Side-chain swaps in a minibinder modelled against a fructosamine kinase family protein

The target was a fructosamine kinase family protein from Gammaproteobacteria, possibly a single domain of it, and the binder was a helical miniprotein of 85 residues.

Target sequence: MPDWVTLFSSLRAHDIKVAMACTPQPITGGDISSAWRIDALDHQFFLKTGPVSAYDSFLAEADGLTELKQANALRIPEVLHCGVSSADSFLVLEWIDFESVSARAEEKLGEQLAQQHKCLSESFGWYRDNIIGSTPQRNQPSDDWLKFFSEFRLGFQLELAAANGYRGQLEKDGQKLLNSLAGFFENHSPEPSLLHGDLWGGNWAVADGNPVLFDPAVYYGDRETDLAMTELFGGFGDSFYVAYDRTWPLSPGFGERRLLYQLYHVLNHLNIFGVGYLQSAHRIIKQLI

Starting binder: DELDEEIVRALLQAVEYYAKKILRKYHYAGYNSNVLRILKFFLEQVEELYEEFSHNPNMKEKLEKAIEFVRKEIKKAEDFKKERQ

This is the structural model for those sequences.
């Protein structure tokens, strides 16, 4: 439980007018909540809380939301404050009332994501590292996508898996895959597109008829990585994919690279959740080598 | 045995993690067709674990509870959709 007395004092010191009798409302009904609705005098806030050690991660999230908002493509919750008190760190966002999804909203998501991906940087990566789930995501800038993906995406996750004890055949086949990555990119030259970085069905919603993205792990990379992530948990609606492709068509070969890009996230699941993901990760690697 | 229990625990932890993130949409945002699709995907994954590991009574009980939980959430989503039609 957060130290609400100290936290609310910090919020008031930064002009977030939390009422004296405010009762924080947990958003999820699980055992432990790190997300809250805060009712102020005439509006509401979305509040993320964590230990003081999470402050840097909240700063990265705040900067990622700012980057996405500056692209002016998709609706992004406004960052109101990111702070730390003696016991807690926290991120204060605009509260958004979500509504039902329609086929039109899914179509807008596809169009608007394609427009976001047209926001290019000079290099792959980002100005700082951030977090994917609960593991580090390295973003050192690079002009070479193959080198960036090999070192800071697949290679990083494979090294972490080995450090977590998943050695042996996974490690051997993983290294074999790393050594053969060039073949996936012979006729594909990705541009450094602004990515959401963690785009699955739980990280978007609808408000006022428009799609909203949240909980990003941003960087500039191959736009196909965002699309690969959308398919990992049962996929998005057909209207989304049709509208995306209409707005910025995908290049040939995406089907095989889709598995390569999904592997980054499956390895991340192995490293977060444990051995239950080992077989899935290894099966994908074997299909690719 | 102990490795099988770790596998089941890890996969159920992941399902619970993502299900909690999705449940926010029903409580505050209403029906989302991607949420229903994702819950059905998770149900299939837990059912596959049940087929593989239900010979162990402790894992069978945990898997049955997880299946019941995901099915309940799917039914909530389907009932919400019918009310909107």
């Amino acid at each position: 439980m957060p130290d609400w007395v100290t936290l609310f004092s910090s919020l008031r010191a930064h002009d977030i007018k939390v009422a004296m009798a405010c009762t924080p409302q947990p958003i999820t009904g699980g055992d432990i909540s790190s997300a809250w609705r805060i009712d102020a005098l005439d509006h509401q806030f979305f509040l993320k809380t964590g230990p003081v050690s999470a402050y840097d991660s909240f700063l990265a999230e705040a900067d990622g939301l700012t980057e996405l908002k500056q692209a002016n493509a998709l609706r992004i919750p406004e960052v109101l404050h990111c702070g730390v008190s003696s016991a807690d760190s926290f991120l204060v966002l605009e509260w958004i009332d979500f509504e039902s999804v329609s086929a039109r909203a899914e179509e807008k998501l596809g169009e608007q994501l394609a427009q976001q991906h047209k926001c290019l940087s000079e290099s792959f990566g980002w100005y700082r590292d951030n977090i994917i789930g609960s593991t580090p995501q390295r973003n050192q800038p690079s002009d070479d996508w193959l080198k960036f993906f090999s070192e800071f995406r697949l290679g990083f996750q494979l090294e972490l898996a080995a450090a977590n004890g998943y050695r042996g055949q996974l490690e051997k086949d993983g290294q074999k895959l790393l050594n053969s990555l060039a073949g996936f990119f012979e006729n594909h030259s990705p541009e450094p597109s602004l990515l959401h970085g963690d785009l699955w069905g739980g990280n978007w919603a609808v408000a006022d008829g428009n799609p909203v993205l949240f909980d990003p792990a941003v960087y500039y990379g191959d736009r196909e990585t965002d699309l690969a992530m959308t398919e990992l948990f049962g996929g998005f609606g057909d209207s989304f994919y049709v509208a995306y492709d209409r707005t910025w068509p995908l290049s040939p070969g995406f089907g095989e690279r889709r598995l390569l890009y999904q592997l980054y996230h499956v390895l991340n699941h192995l490293n977060i959740f444990g051995v239950g993901y080992l077989q899935s990760a290894h099966r994908i690697i074997k299909q690719l080598i | 045995d102990e490795l099988d229990e770790e596998i089941v625990r890890a996969l159920l932890q992941a399902v619970e993690y993502y299900a909690k993130k999705i449940l926010r949409k029903y409580h505050y945002a209403g029906y989302n067709s991607n949420v229903l699709r994702i819950l059905k995907f998770f149900l299939e994954q837990v059912e596959e674990l049940y087929e593989e590991f239900s010979h162990n009574p402790n894992m069978k009980e945990k898997l049955e509870k997880a299946i019941e939980f995901v099915r309940k959430e799917i039914k909530k989503a389907e009932d919400f959709k019918k009310e909107r039609q």

The target's site ran from a stretch bearing His269, Phe273 and Tyr277, across a hydrophobic patch formed by Trp200 and Phe233, to loops around Ile27 and Phe98. The binder covered it with its first two helices and the loop between them. Structures and outcomes alike were computed rather than measured, with each effect judged by comparing predicted interfaces. All swaps were made in the binder, and each mutant was compared with the baseline, the best design up to that point.

The mutant E6I, L11T, Y17K, A29V ranked far lower than the starting design. In the first helix, Leu11 had rested on target Gly276 and Tyr277, and Tyr17 on target Phe273, while Ala29 in the loop had met target Phe98. The mutant could not be placed reliably, so its contacts offered no explanation.

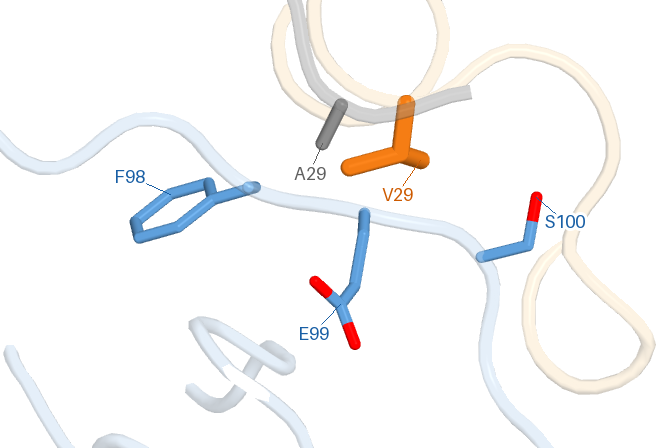
A29V beside target Phe98, Glu99 and Ser100, with the old side chain gray, the new one orange and target residues blue. These views use one predicted model apiece and draw its polar contacts as dashes; the discussion ignores those that don't recur across predictions.

With K25R and S33D, predicted binding was stronger, and this mutant became the baseline. Lys25 had hydrogen-bonded to the backbone of target Gly201 and Trp204. Arginine instead lay against target Phe214 and formed a salt bridge with target Asp215, a pairing suited to its long, positively charged side chain. Position 33 only grazed the target before and after, which made Arg25 the likelier cause.

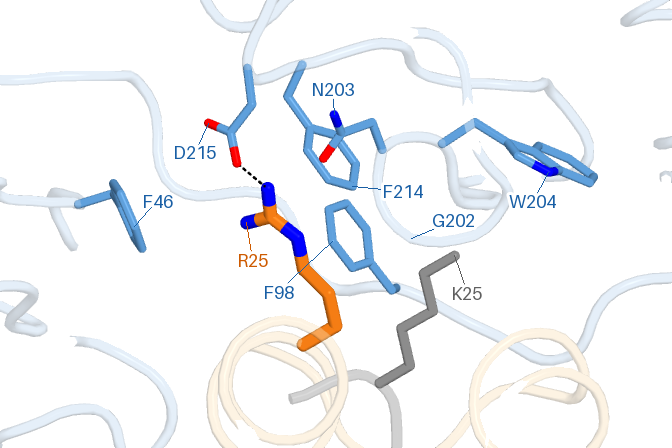
K25R among target Phe214, Asp215 and Trp204.

The predicted effect of K20T with F41W was negative. Position 20 remained marginal, and Trp41 in the second helix met target Phe233 and Gly234 just as phenylalanine had. The larger ring found no new partner, but the contacts did not explain the decline.

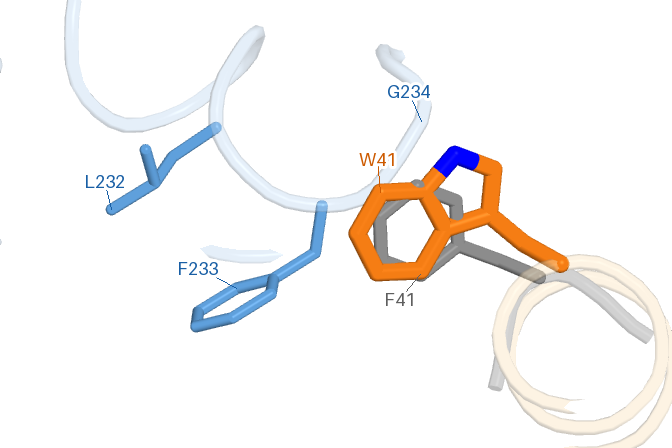
F41W beside target Leu232, Phe233 and Gly234.

Combining A14L, L23Y, Y28D and N34W was computed to be highly unfavorable, and no dependable pose emerged. Ala14 had sat against target Phe273 and Tyr277, Tyr28 against target Ile27, and Asn34 had bonded to the backbone of target Gly201. Added bulk at 14 or 34 may have crowded the interface, though neither swap was tested alone.

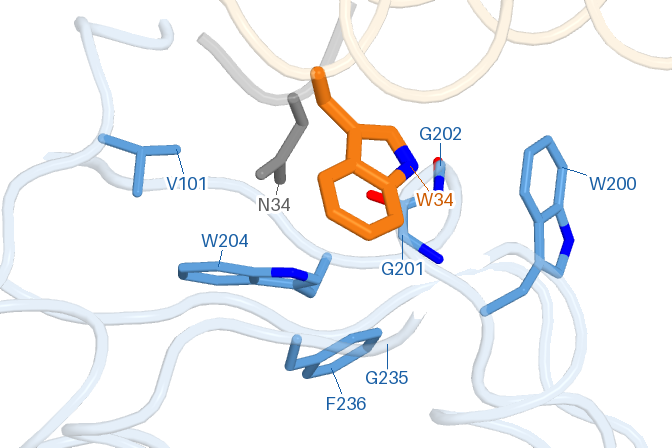
N34W near target Gly201, Trp204 and Phe236.

Y17E and A29K were predicted to destabilize the complex greatly. Glu17 kept little of the tyrosine's contact with target Phe273, and Lys29 exchanged packing on target Phe98 for a place near the like-charged target Arg37. Binder Leu3 and Ala10 also lost their contacts. Both swaps put charge where an uncharged side chain had met an aromatic ring, a plausible cost.

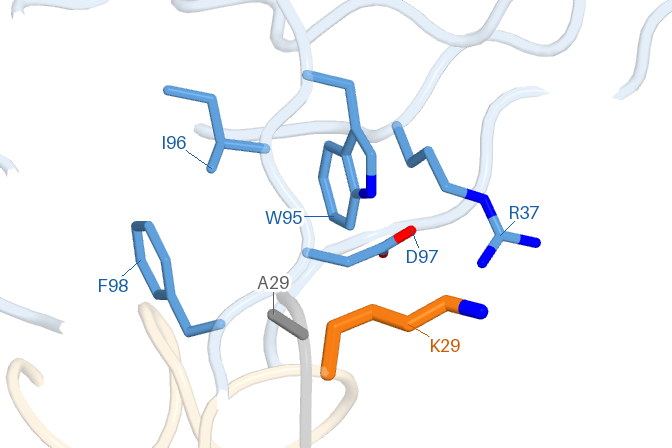
A29K near target Arg37 and Phe98.

The pair A14Q and Y18W ranked far lower. Gln14 gained a hydrogen bond to target Tyr277, while Trp18 stayed on target Trp200 and Phe233 but lacked the tyrosine's hydrogen bond to target His269. Binder Leu3, Ala10 and Leu11 all lost contacts, suggesting that the larger side chains displaced the start of the helix.

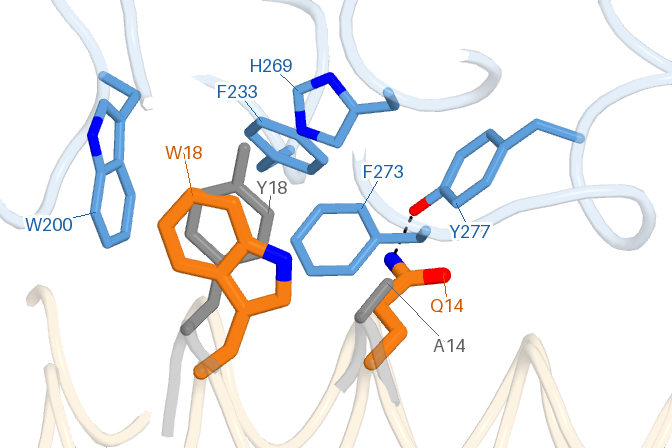
Y18W and A14Q against target Trp200, Phe233, His269, Phe273 and Tyr277.

Predicted binding was much weaker with R24Y and F41S. Tyr24 stayed on target Ile27, as arginine had, but Ser41 gave up the packing on target Phe233 and Gly234, and binder Lys21 slipped off target Trp200. Removing the ring from this hydrophobic patch seemed the more probable cause.

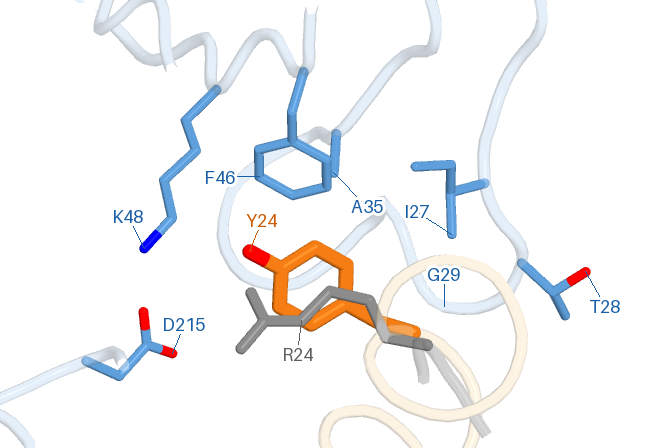
R24Y near target Ile27, Thr28 and Gly29.

A10S together with I38A had a positive predicted effect, and both swaps entered the baseline. Ala10 had simply rested on target Phe273 and Gly274, whereas serine hydrogen-bonded to the backbone of both and of target Gly276. A small hydroxyl suits such exposed backbone, and these bonds may have outweighed the packing on target Trp200 and Gly201 that position 38 largely surrendered.

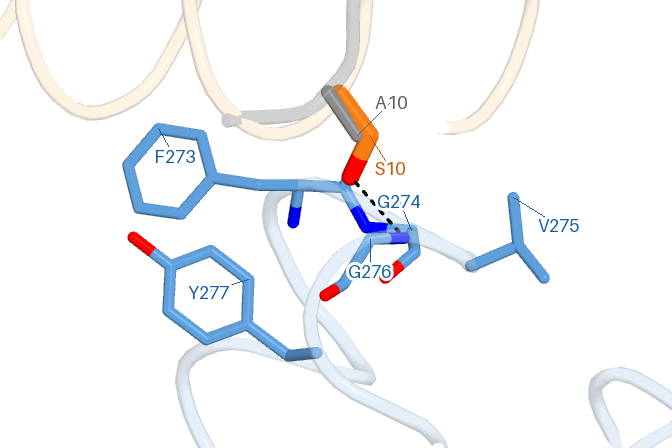
A10S beside the target stretch from Phe273 to Tyr277.

The mutant R24E, H27R, Y28G ranked about level with the baseline and was not kept. Glu24 still touched target Ile27 and Thr28. Gly28 lost the tyrosine's packing on target Ile27 and Trp95, but binder Arg27 reached target Ile27 and binder Asn32 met target Trp204, so gains and losses may have cancelled.

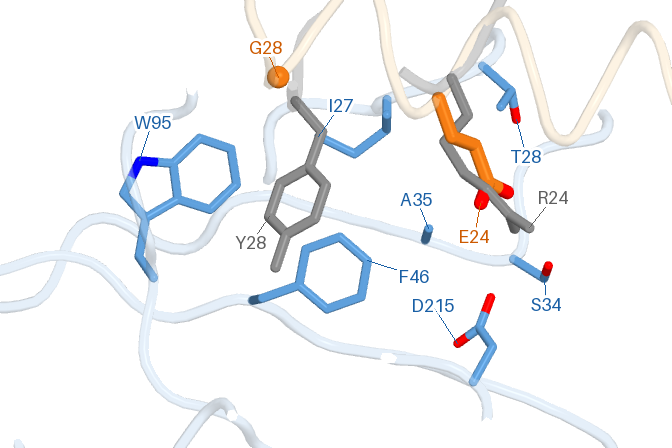
R24E and Y28G near target Ile27, Thr28 and Trp95.

Y18L with Y31I was computed to be strongly unfavorable. Tyr31 had made only a glancing contact, which isoleucine lost. Leu18 still covered target Trp200 and Phe233 but no longer reached target His269, and binder Ser10 lost two backbone bonds. As with tryptophan at 18, hydrophobic contact apparently could not replace the tyrosine hydroxyl.

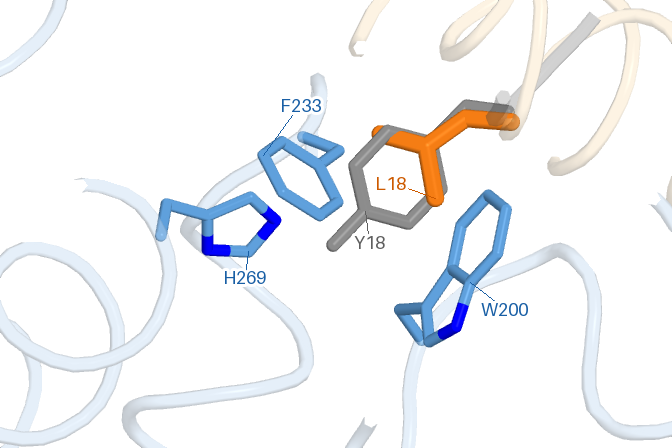
Y18L against target Trp200, Phe233 and His269.

For E6A, S10E and Q13E, the predicted effect was large and negative. Positions 6 and 13 remained peripheral. Glu10 bonded to the backbone of target Val275 and Gly276 but lost the serine's bonds to target Phe273 and Gly274. A longer, charged group may have fitted this stretch poorly, since a carboxylate cannot donate hydrogen bonds to backbone carbonyls.

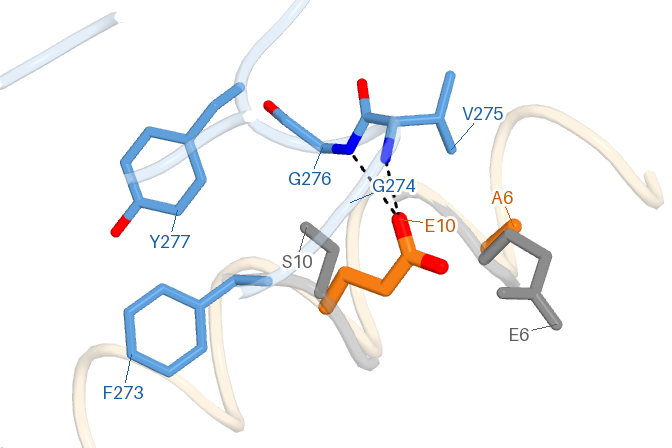
S10E and E6A beside target Phe273, Gly274, Val275 and Gly276.

The swaps K20H, K21Y, R25I and N34K together weakened predicted binding. Salt bridges from Lys20 to target Asp31 and from Lys21 to target Asp215 disappeared, and Ile25 could not make the backbone hydrogen bonds that arginine formed in this baseline. Tyr21 and Lys34 made hydrogen bonds of their own, but these apparently did not offset the losses.

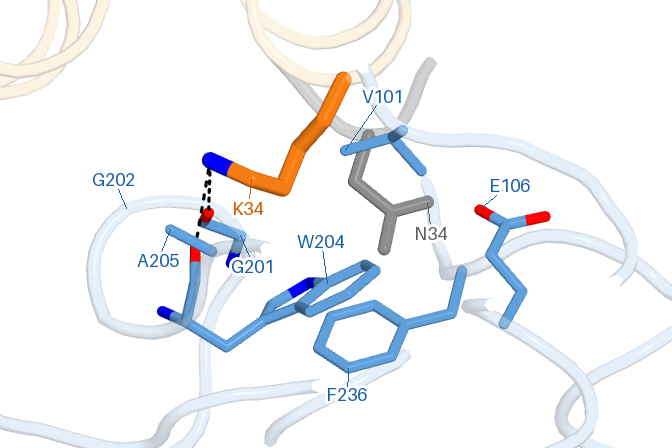
N34K near target Val101, Gly201 and Trp204.

L11I, R24M and L39F were predicted to stabilize the complex and were carried forward. Ile11 kept the leucine's contacts with target Gly276 and Tyr277, and Phe39 stayed away from the target. The flexible, nonpolar Met24 lay on target Thr28 and Ala35, where arginine had followed target residues 27 to 29, and binder Arg25 gained contact with target Phe46. This repacking may have helped, although no swap was isolated.

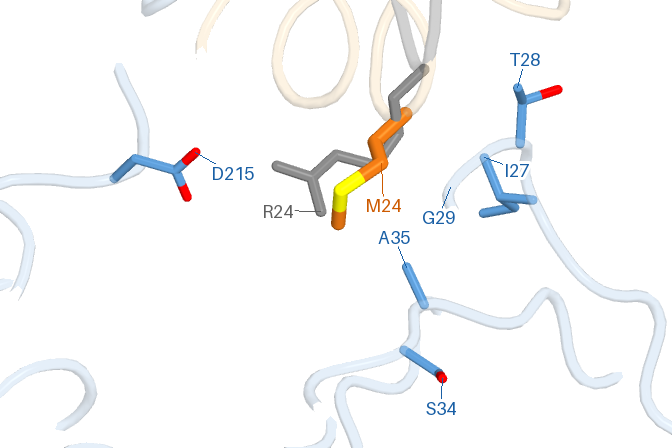
R24M near target Ile27, Thr28 and Ala35.

I11V with K20D left predicted binding essentially unchanged, and the baseline stood. Valine preserved the packing on target Gly276 and Tyr277, while position 20, now at the margin of the interface, appeared to tolerate a reversed charge.

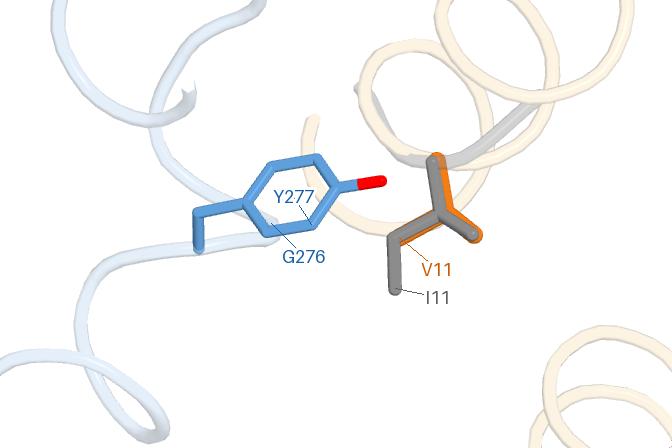
I11V against target Gly276 and Tyr277.

The predicted effect of K20E and G30A was neutral, so neither was retained. Glu20 made no lasting contact. Ala30 settled on target Phe98 and Glu99, where glycine had only brushed the target loop, but this brought no net gain.

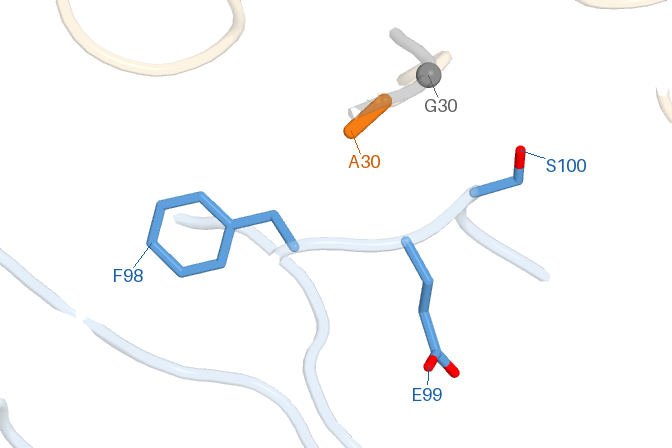
G30A beside target Phe98, Glu99 and Ser100.

The mutant A14G, G30L, D33A, N34S ranked higher and replaced the baseline. Leu30 packed on target Phe98 and Glu99, and neighboring Tyr31 gained backbone hydrogen bonds with target Ser100 and Val101. Ala33 removed a negative charge that had lain near target Glu106. Gly14 made less contact with target Phe273 and Tyr277, and Ser34 left target Trp204 while staying on target Gly201 and Phe236. A better seated loop and reduced repulsion were both plausible contributors.

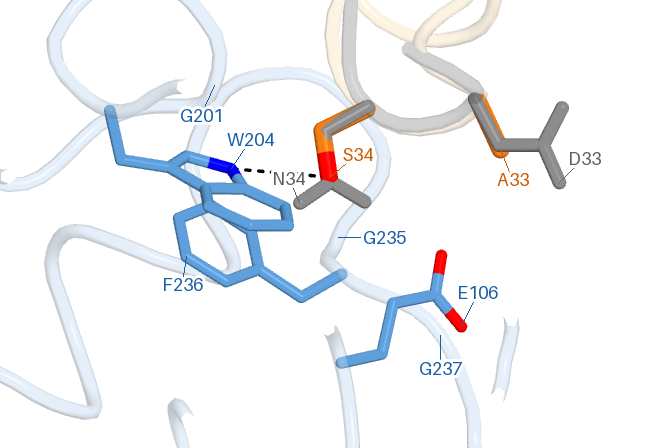
N34S and D33A near target Glu106, Gly201 and Phe236.

Y26E with F41H was computed to be unfavorable and was discarded. Glu26 lost the tyrosine's hydrogen bond to the backbone of target Trp204 and its packing on target Ala205, and the backbone bonds of binder Tyr31 also vanished. His41 still met target Phe233, though with a more polar ring.

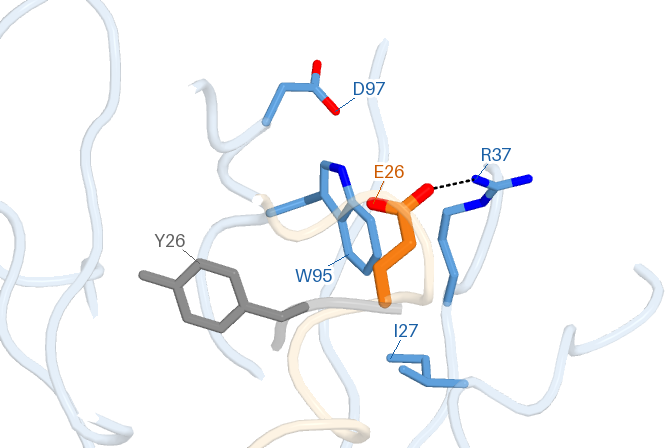
Y26E near target Ile27 and Arg37, with the old binder laid onto the new pose.

The best design was therefore the baseline carrying A10S, L11I, A14G, R24M, K25R, G30L, S33A, N34S, I38A and L39F. It ranked far higher than the start, and its interface was predicted with confidence.

Final binder: DELDEEIVRSILQGVEYYAKKILMRYHYALYNASVLRAFKFFLEQVEELYEEFSHNPNMKEKLEKAIEFVRKEIKKAEDFKKERQ

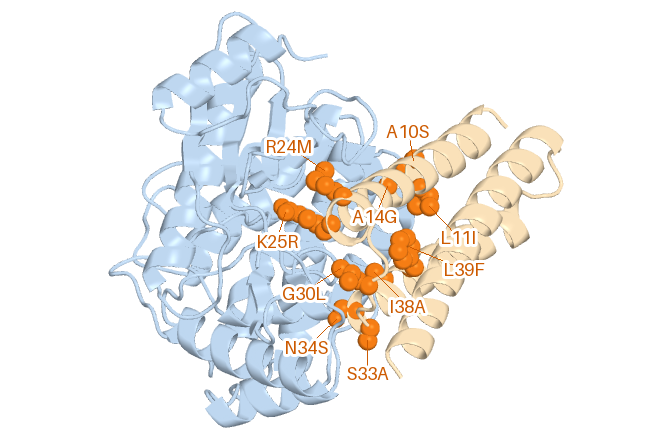
The whole final complex, with the target pale blue, the binder pale orange and side chains that differ from the start as orange spheres.

Because swaps were always combined, the preferences at single positions remained inferences. The predictions favored a binder anchored by aromatic residues: Tyr17 on target Phe273, Tyr18 on target Trp200 and Phe233 with a hydrogen bond to target His269, and Phe41 on target Phe233. They favored polar groups with specific partners, namely binder Ser10 and Tyr26 at the target backbone, and binder Lys21 and Arg25 at target Asp215. Nonpolar side chains suited binder positions 11, 24 and 30, small ones suited 14 and 34, and position 20 appeared permissive. The predictions argued against bulk at binder positions 14 and 34, charge at 10, 17, 26 or 29, an acid facing target Glu106, and replacement of binder Tyr18 or Phe41.